Side-chain changes in a minibinder against a bacterial 3-hydroxyacyl-ACP dehydratase

The binder covers an exposed β-strand edge and the neighbouring helix of a bacterial 3-hydroxyacyl-ACP dehydratase, an enzyme of fatty acid synthesis. None of the 63-residue designs described here has been made or assayed, and all structures and binding effects are computed.

Target sequence: MMENRDIQSILPHRYPFLLVDRIVEVEPGKRGIGIKNLTGKEWCLNGGSAYPPVLLLESLAQVGGIVLGSKAREENPDSRFAGLFAGVSDFQFQRSPVLGEQIMLKVELSQSLASIYRFNSEVHVGGEKIAGGQILLSFSRTA

Starting binder sequence: MIMRINMKDGELIITIEKDGKTYTLKSKAESNDIPENILKAARGEDVEADDPEEAIEVLKEAL

Here is the predicted structure of the unmutated complex.
């Protein structure tokens, strides 16, 4: 059994699975929707109830990675891949979600060239968009 | 409070609107770790701004 204490980190990129609870929709290589329920412990960094904006970016990147990875697995089920941030364009953050809220993480591929993928991304709580912009991911085969 | 983040070509630009005032921070972003680049700016590492101390405090509040 893996406890949150064993995998939890101050640096968001260390624990990708903790930043997305469930993928509710995926169109491989095109778009995806994930959800994260804010339960508190993964964001004790500030001692408050708000989910840090930097974690929203990482959460969106994880959904994007799943979208790209699902396509890669359709083409070659044995493929292994790595994804990294490559950039952020005009990402606006209106408010942080808080303890007890469910965030919906939406990404849609808009452009790709070589190993760089640009996603339109949005974060919603209760139907309200609270953040959004474009993220760029580097996604490539590792083996 | 409204925060806008851009990262391109090794440059990180963060714009924050608070209480009718706009704060713009610029720093180097030479890593692929965007969250870490933002956290480094919040620690004051290589930050350019009109009033760096005030802008960094506002950034810390936004994070």
């Amino acid at each position: 059994m893996m406890e949150n204490r064993d995998i939890q980190s101050i640096l968001p990129h260390r624990y990708p699975f903790l930043l997305v609870d469930r993928i509710v929709e995926v169109e491989p290589g095109k778009r995806g929707i994930g959800i994260k329920n804010l339960t508190g412990k993964e964001w004790c960094l500030n001692g408050g109830s708000a989910y840090p904006p930097v974690l929203l970016l990482e959460s969106l990147a994880q959904v994007g990675g799943i979208v790209l990875g699902s396509k890669a697995r359709e083409e070659n089920p044995d493929s292994r891949f790595a994804g990294l941030f490559a950039g952020v364009s005009d990402f606006q953050f209106q408010r942080s979600p808080v303890l007890g809220e469910q965030i919906m993480l939406k990404v849609e591929l808009s452009q790709s060239l070589a190993s760089i993928y640009r996603f339109n991304s949005e974060v919603h709580v209760g139907g309200e968009k609270i953040a959004g912009g474009q993220i760029l991911l580097s996604f490539s085969r590792t083996a | 409070m409204i925060m806008r983040i851009n990262m391109k070509d090794g440059e990180l630009i963060i714009t924050i609107e608070k209480d009718g005032k706009t704060y713009t921070l610029k720093s180097k972003a030479e890593s692929n770790d965007i969250p870490e680049n933002i956290l480094k700016a919040a620690r004051g590492e290589d930050v350019e701004a009109d009033d760096p101390e005030e802008a960094i405090e506002v950034l810390k509040e936004a994070l």

The binder's first strand pairs with the target's edge, Met3, Ile5 and Met7 forming backbone hydrogen bonds to target Phe93, Phe91 and Val88, respectively. Binder Arg4 makes a salt bridge to target Asp90. From the binder's first helix, Ile34 meets target Phe85 and Val88, while Pro35 and Ile38 rest on target Val54. Each round changes the best design so far, called the template, and is compared with it.

After Asp50Glu/Ala62Met, the binder is predicted to bind much as before. Position 50, in a loop, has no lasting target contact with either acid. In the second helix, Ala62 only grazes target Pro53, whereas the longer methionine reaches target Phe93, without any evident gain for the pair. The starting design remains the template.

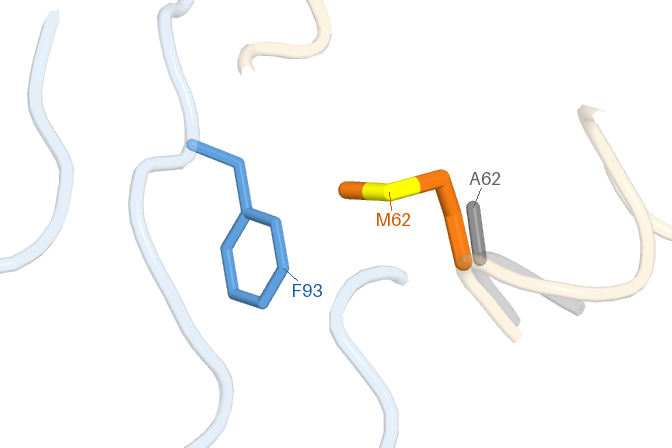
Ala62Met beside target Phe93, with the old side chain gray, the new one orange and target residues blue. Each close-up shows one of several predicted models, with close polar atoms joined by dashes; the discussion ignores those that don't recur across predictions.

Against the template, Ile38Val/Ala62Met is predicted to leave binding about the same. Valine is a carbon smaller than isoleucine but still rests on target Val54, suggesting some latitude in size at position 38. Met62 this time only brushes target Pro53. Neither change is kept.

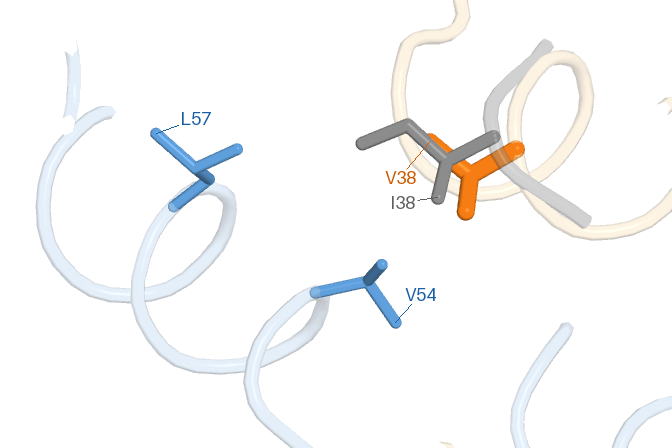
Ile38Val with target Val54 and Leu57.

For predicted binding, Ile5Gln/Asn6Asp is strongly detrimental. In the template, both residues lie in the pairing strand, Ile5 bonding to target Phe91 and Asn6 touching Ser89 and bonding to the Asp90 backbone. The variant cannot be placed reliably, so its contacts are unknown. A polar glutamine may suit the hydrophobic surroundings poorly, and the new aspartate may be repelled by target Asp90.

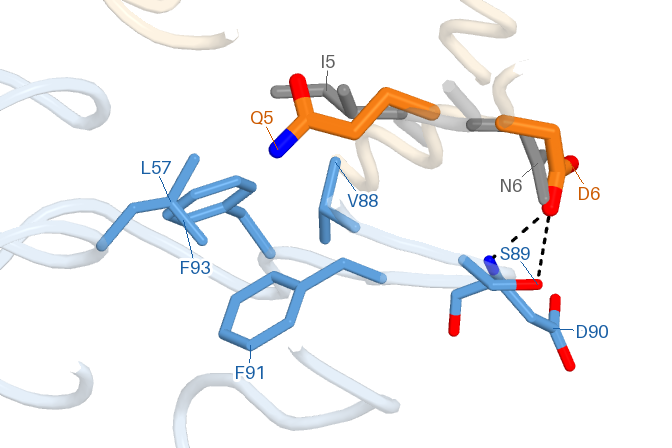
Ile5Gln/Asn6Asp near target Leu57, Val88, Asp90, Phe91 and Phe93.

Compared with the template, Met1Thr/Met3Tyr is expected to bind more weakly. Met1 hardly reaches target Phe93 and Gln94, but Met3 lies against Pro53 and Phe93. The variant's position on the target is uncertain. A rigid ring may fit there less well than a flexible methionine, although the terminal change could also contribute.

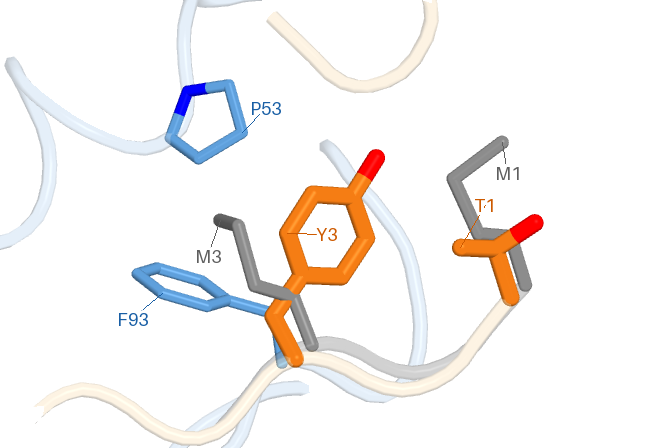
Met1Thr/Met3Tyr with target Pro53 and Phe93.

With Met1Val/Asn6Ile, predicted binding worsens, and again no dependable arrangement emerges. Met1 has little contact to lose, whereas isoleucine lacks the amide with which Asn6 can bond to the backbone of target Asp90. That loss is a plausible, unproven cause.

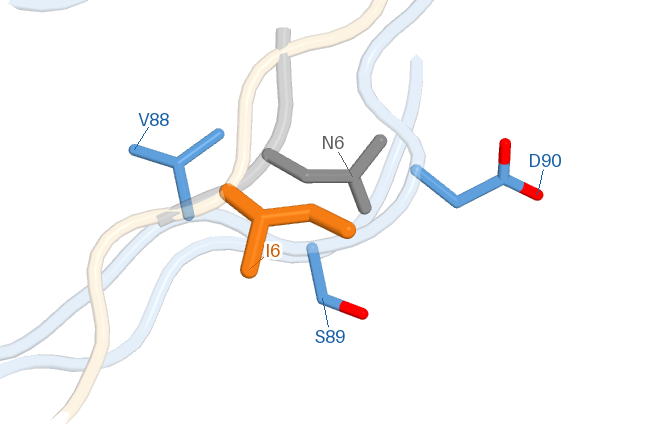
Asn6Ile beside target Val88, Ser89 and Asp90.

Asn32Met/Pro35Leu comes out roughly equivalent to the template in predicted binding. Loop residue Asn32 only skims target Leu84 and Phe85, while methionine settles against Leu84. Leucine takes over the proline's contact with target Val54, and binder Met7 gains contact with Val88. The added hydrophobic contact brings no clear benefit, and the template stays.

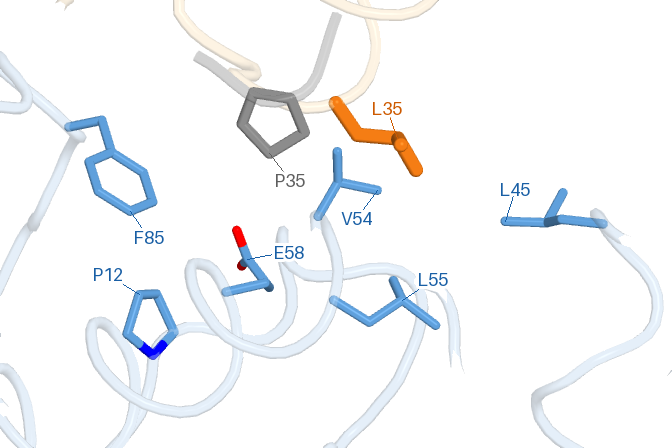
Pro35Leu near target Val54, Leu55, Glu58 and Phe85.

After Met3Glu/Leu63Glu, the binder is expected to bind far more loosely, and its placement is unresolved. Met3 had lain against target Pro53 and Phe93, with the terminal Leu63 at the fringe of Pro52, Pro53 and Val54. Both changes bring charge to a nonpolar patch, where shedding water from a carboxylate would probably be costly.

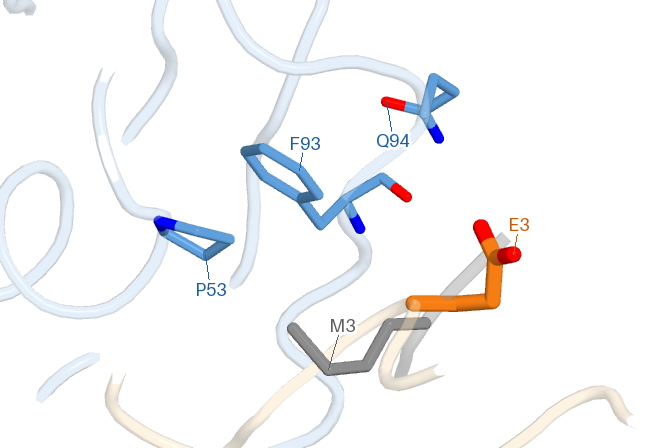
Met3Glu, laid onto the template's pose, with target Pro53, Phe93 and Gln94.

Met3Val/Ile38Thr is predicted to make a poorer binder than the template, with no trustworthy model of its contacts. The shorter valine may not span target Pro53 and Phe93 as methionine does. Threonine resembles the valine tolerated earlier at position 38, but brings a hydroxyl toward target Val54. Either change could be responsible.

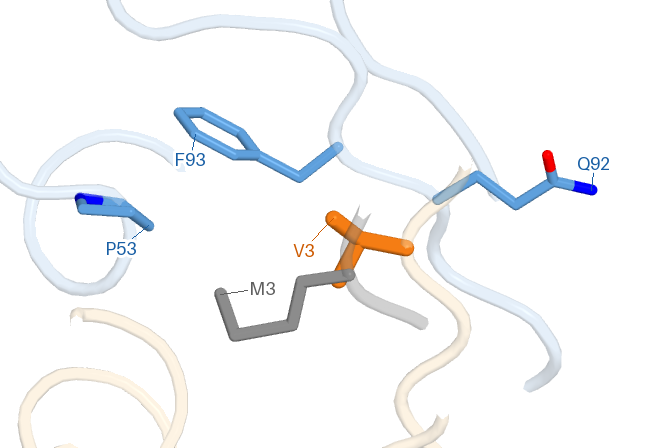
Met3Val, laid onto the template's pose, with target Pro53, Gln92 and Phe93.

As far as modelled binding goes, Asn6Trp/Asn32Leu is detrimental. The variant has no well-defined position on the target. Asn32 was peripheral and has already accepted a hydrophobic replacement, so suspicion falls more on the bulky tryptophan, which removes the small amide beside target Ser89 and Asp90.

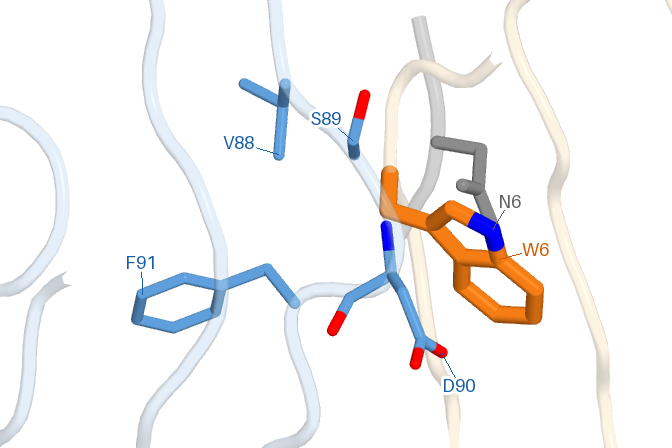
Asn6Trp, laid onto the template's pose, beside target Val88, Ser89, Asp90 and Phe91.

Set against the template, Lys8Glu/Pro35Ser is expected to bind more strongly. Lys8, in the first strand, has no persistent target contact, whereas glutamate hydrogen-bonds to target Ser89 and forms a salt bridge with Arg118. Serine stays against target Val54, as proline did. The charge reversal near an arginine is an attractive explanation, but it is not tested alone. Both changes enter the template.

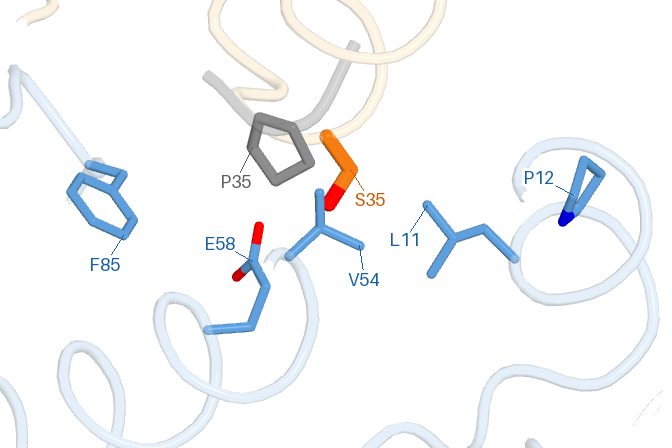
Pro35Ser near target Val54, Glu58 and Phe85.

With Ile2Phe/Leu39Tyr, predicted binding improves. Ile2 only brushes target Phe93, while phenylalanine lies against Gln92. In the first helix, Leu39 makes no sustained contact, but tyrosine reaches target Val54. Elsewhere, binder Asn32 gains contact with target Leu84, and Asn6 loses its packing against Ser89. The larger rings may help by covering more surface, and both are carried forward.

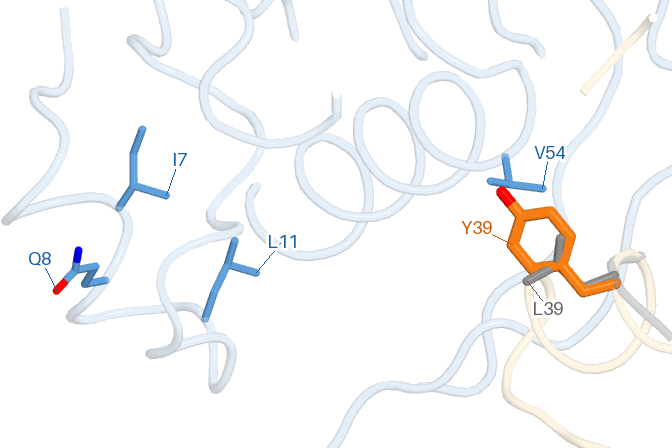
Leu39Tyr with target Ile7, Gln8, Leu11 and Val54.

Met3Thr/Met7Leu comes out much worse than this template in predicted binding. The strand stays paired, with Thr3 still bonding to and touching target Phe93, and Leu7 doing likewise at Val88. Threonine, however, loses the methionine's contact with target Pro53. Intact backbone pairing thus seems insufficient without well-fitting side chains, though the two changes cannot be separated.

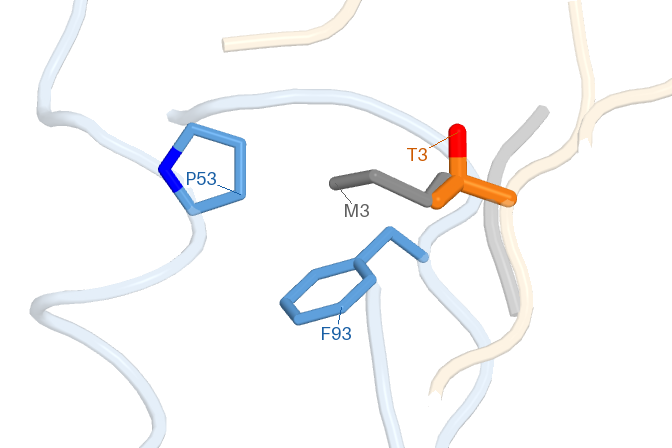
Met3Thr with target Pro53 and Phe93.

After Ser35Ile/Ala62Met, the binder is predicted to bind more tightly. Ser35 has only a marginal contact with target Val54 in the template, whereas isoleucine lies against both Val54 and Leu55. Met62, like the alanine, merely grazes target Pro53. Binder Met1 now meets target Gln92, and Phe2 gains contact with Pro53 and a backbone hydrogen bond to Phe93. Binder Asp33 no longer sits close to the like-charged target Glu58, although Ile34 loses target Leu57 and Tyr39 loses Val54. Since Ala62Met appeared in two neutral rounds, the isoleucine is the likelier contributor, but this remains an inference. Both changes join the template.

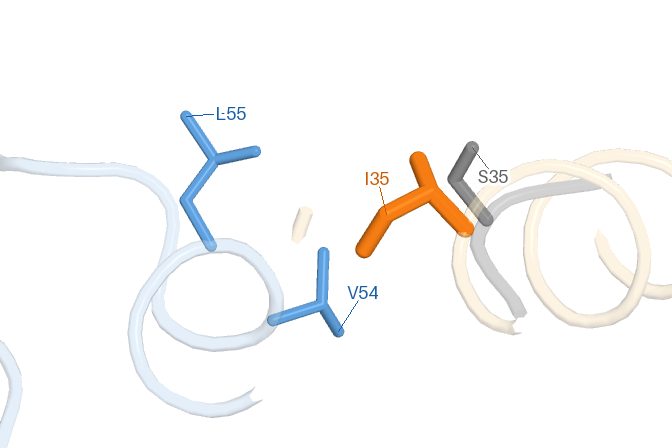
Ser35Ile with target Val54 and Leu55.

Ile5Leu/Glu8Asn is predicted to leave the design a poorer binder. Leucine retains the isoleucine's backbone bond to target Phe91 and its contact with Phe93, and adds a backbone bond to Asp90. Neither Glu8 in this template nor Asn8 holds a stable target contact. The contacts therefore do not explain the decline, though isoleucine's greater preference for β-strands or the lost charge might.

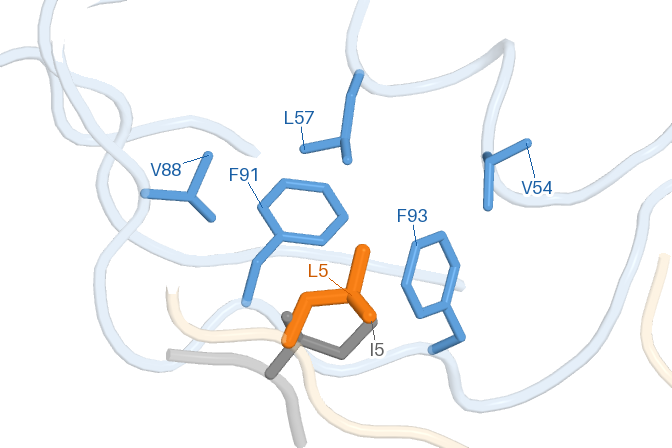
Ile5Leu among target Val54, Leu57, Val88, Phe91 and Phe93.

For computed binding, Met3Phe/Met7Lys is highly detrimental. Phenylalanine keeps the methionine's contacts with target Pro53 and Phe93. Lysine keeps the backbone bond to target Val88 but gives up the packing of Met7 against Gly87 and Val88. Binder Met1 loses target Gln92, and Phe2 loses Pro53 and its bond to Phe93. Binder Glu8 regains target Ser89 and Arg118, and Ile34 touches Gly87, but these gains apparently fail to offset the disturbance at both ends of the strand.

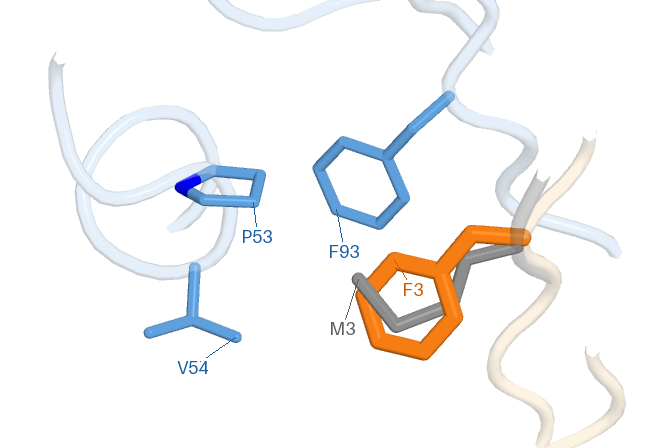
Met3Phe with target Pro53, Val54 and Phe93.

Relative to the template, Phe2Lys/Ile5Trp is expected to bind far more weakly, and the variant cannot be positioned with confidence. Phe2 had covered target Pro53, Phe93, Gln94 and Arg95, so lysine removes a broad ring and brings positive charge near an arginine. Tryptophan may be too large for the place Ile5 occupies against target Phe93.

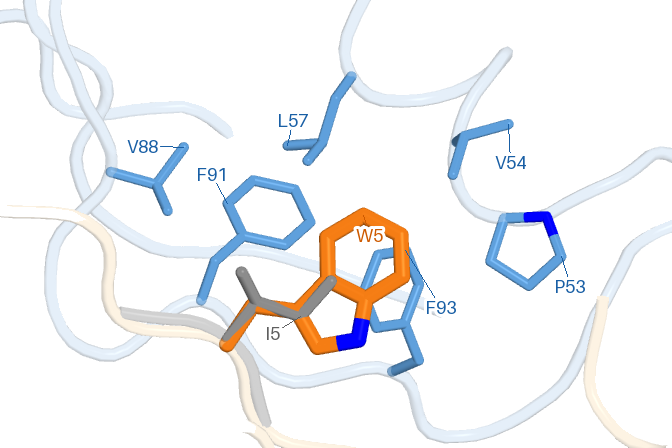
Ile5Trp among target Pro53, Val54, Leu57, Val88, Phe91 and Phe93.

The best design is the template produced by Ser35Ile/Ala62Met. It differs from the start by Ile2Phe/Lys8Glu/Pro35Ile/Leu39Tyr/Ala62Met and is predicted to bind far better, with a confidently modelled interface.

Final binder sequence: MFMRINMEDGELIITIEKDGKTYTLKSKAESNDIIENIYKAARGEDVEADDPEEAIEVLKEML

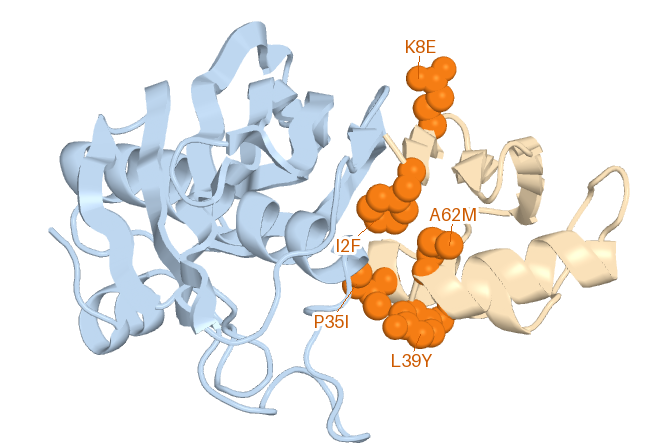
The whole final complex, with the target pale blue, the binder pale orange and the side chains that differ from the start as orange spheres.

The predictions favor a binder strand that pairs with target Val88 to Phe93 and carries well-fitted hydrophobic side chains. These are phenylalanine at position 2 and methionine at 3 over target Pro53 and Phe93, isoleucine at 5 against Phe93, and methionine at 7 over Gly87 and Val88. Binder Arg4 and Asn6 supply the polar partners for target Asp90. On the binder helix, aliphatic residues are favored, with Ile34 against target Phe85 and Val88, Ile35 against Val54 and Leu55, and isoleucine or valine at 38 against Val54. Glu8, Tyr39 and Met62 arrive in improving pairs but lack firm contacts in the final model, so their value is less certain.

The predictions disfavor charge or polarity at the strand's hydrophobic positions, bulky rings at 3, 5 and 6, and loss of the Asn6 amide. Every variant replacing Met3, Ile5, Asn6 or Met7 is predicted to bind worse, even with conservative replacements, although each carries a second change. The computed gains come from keeping that core and adjusting the residues around it.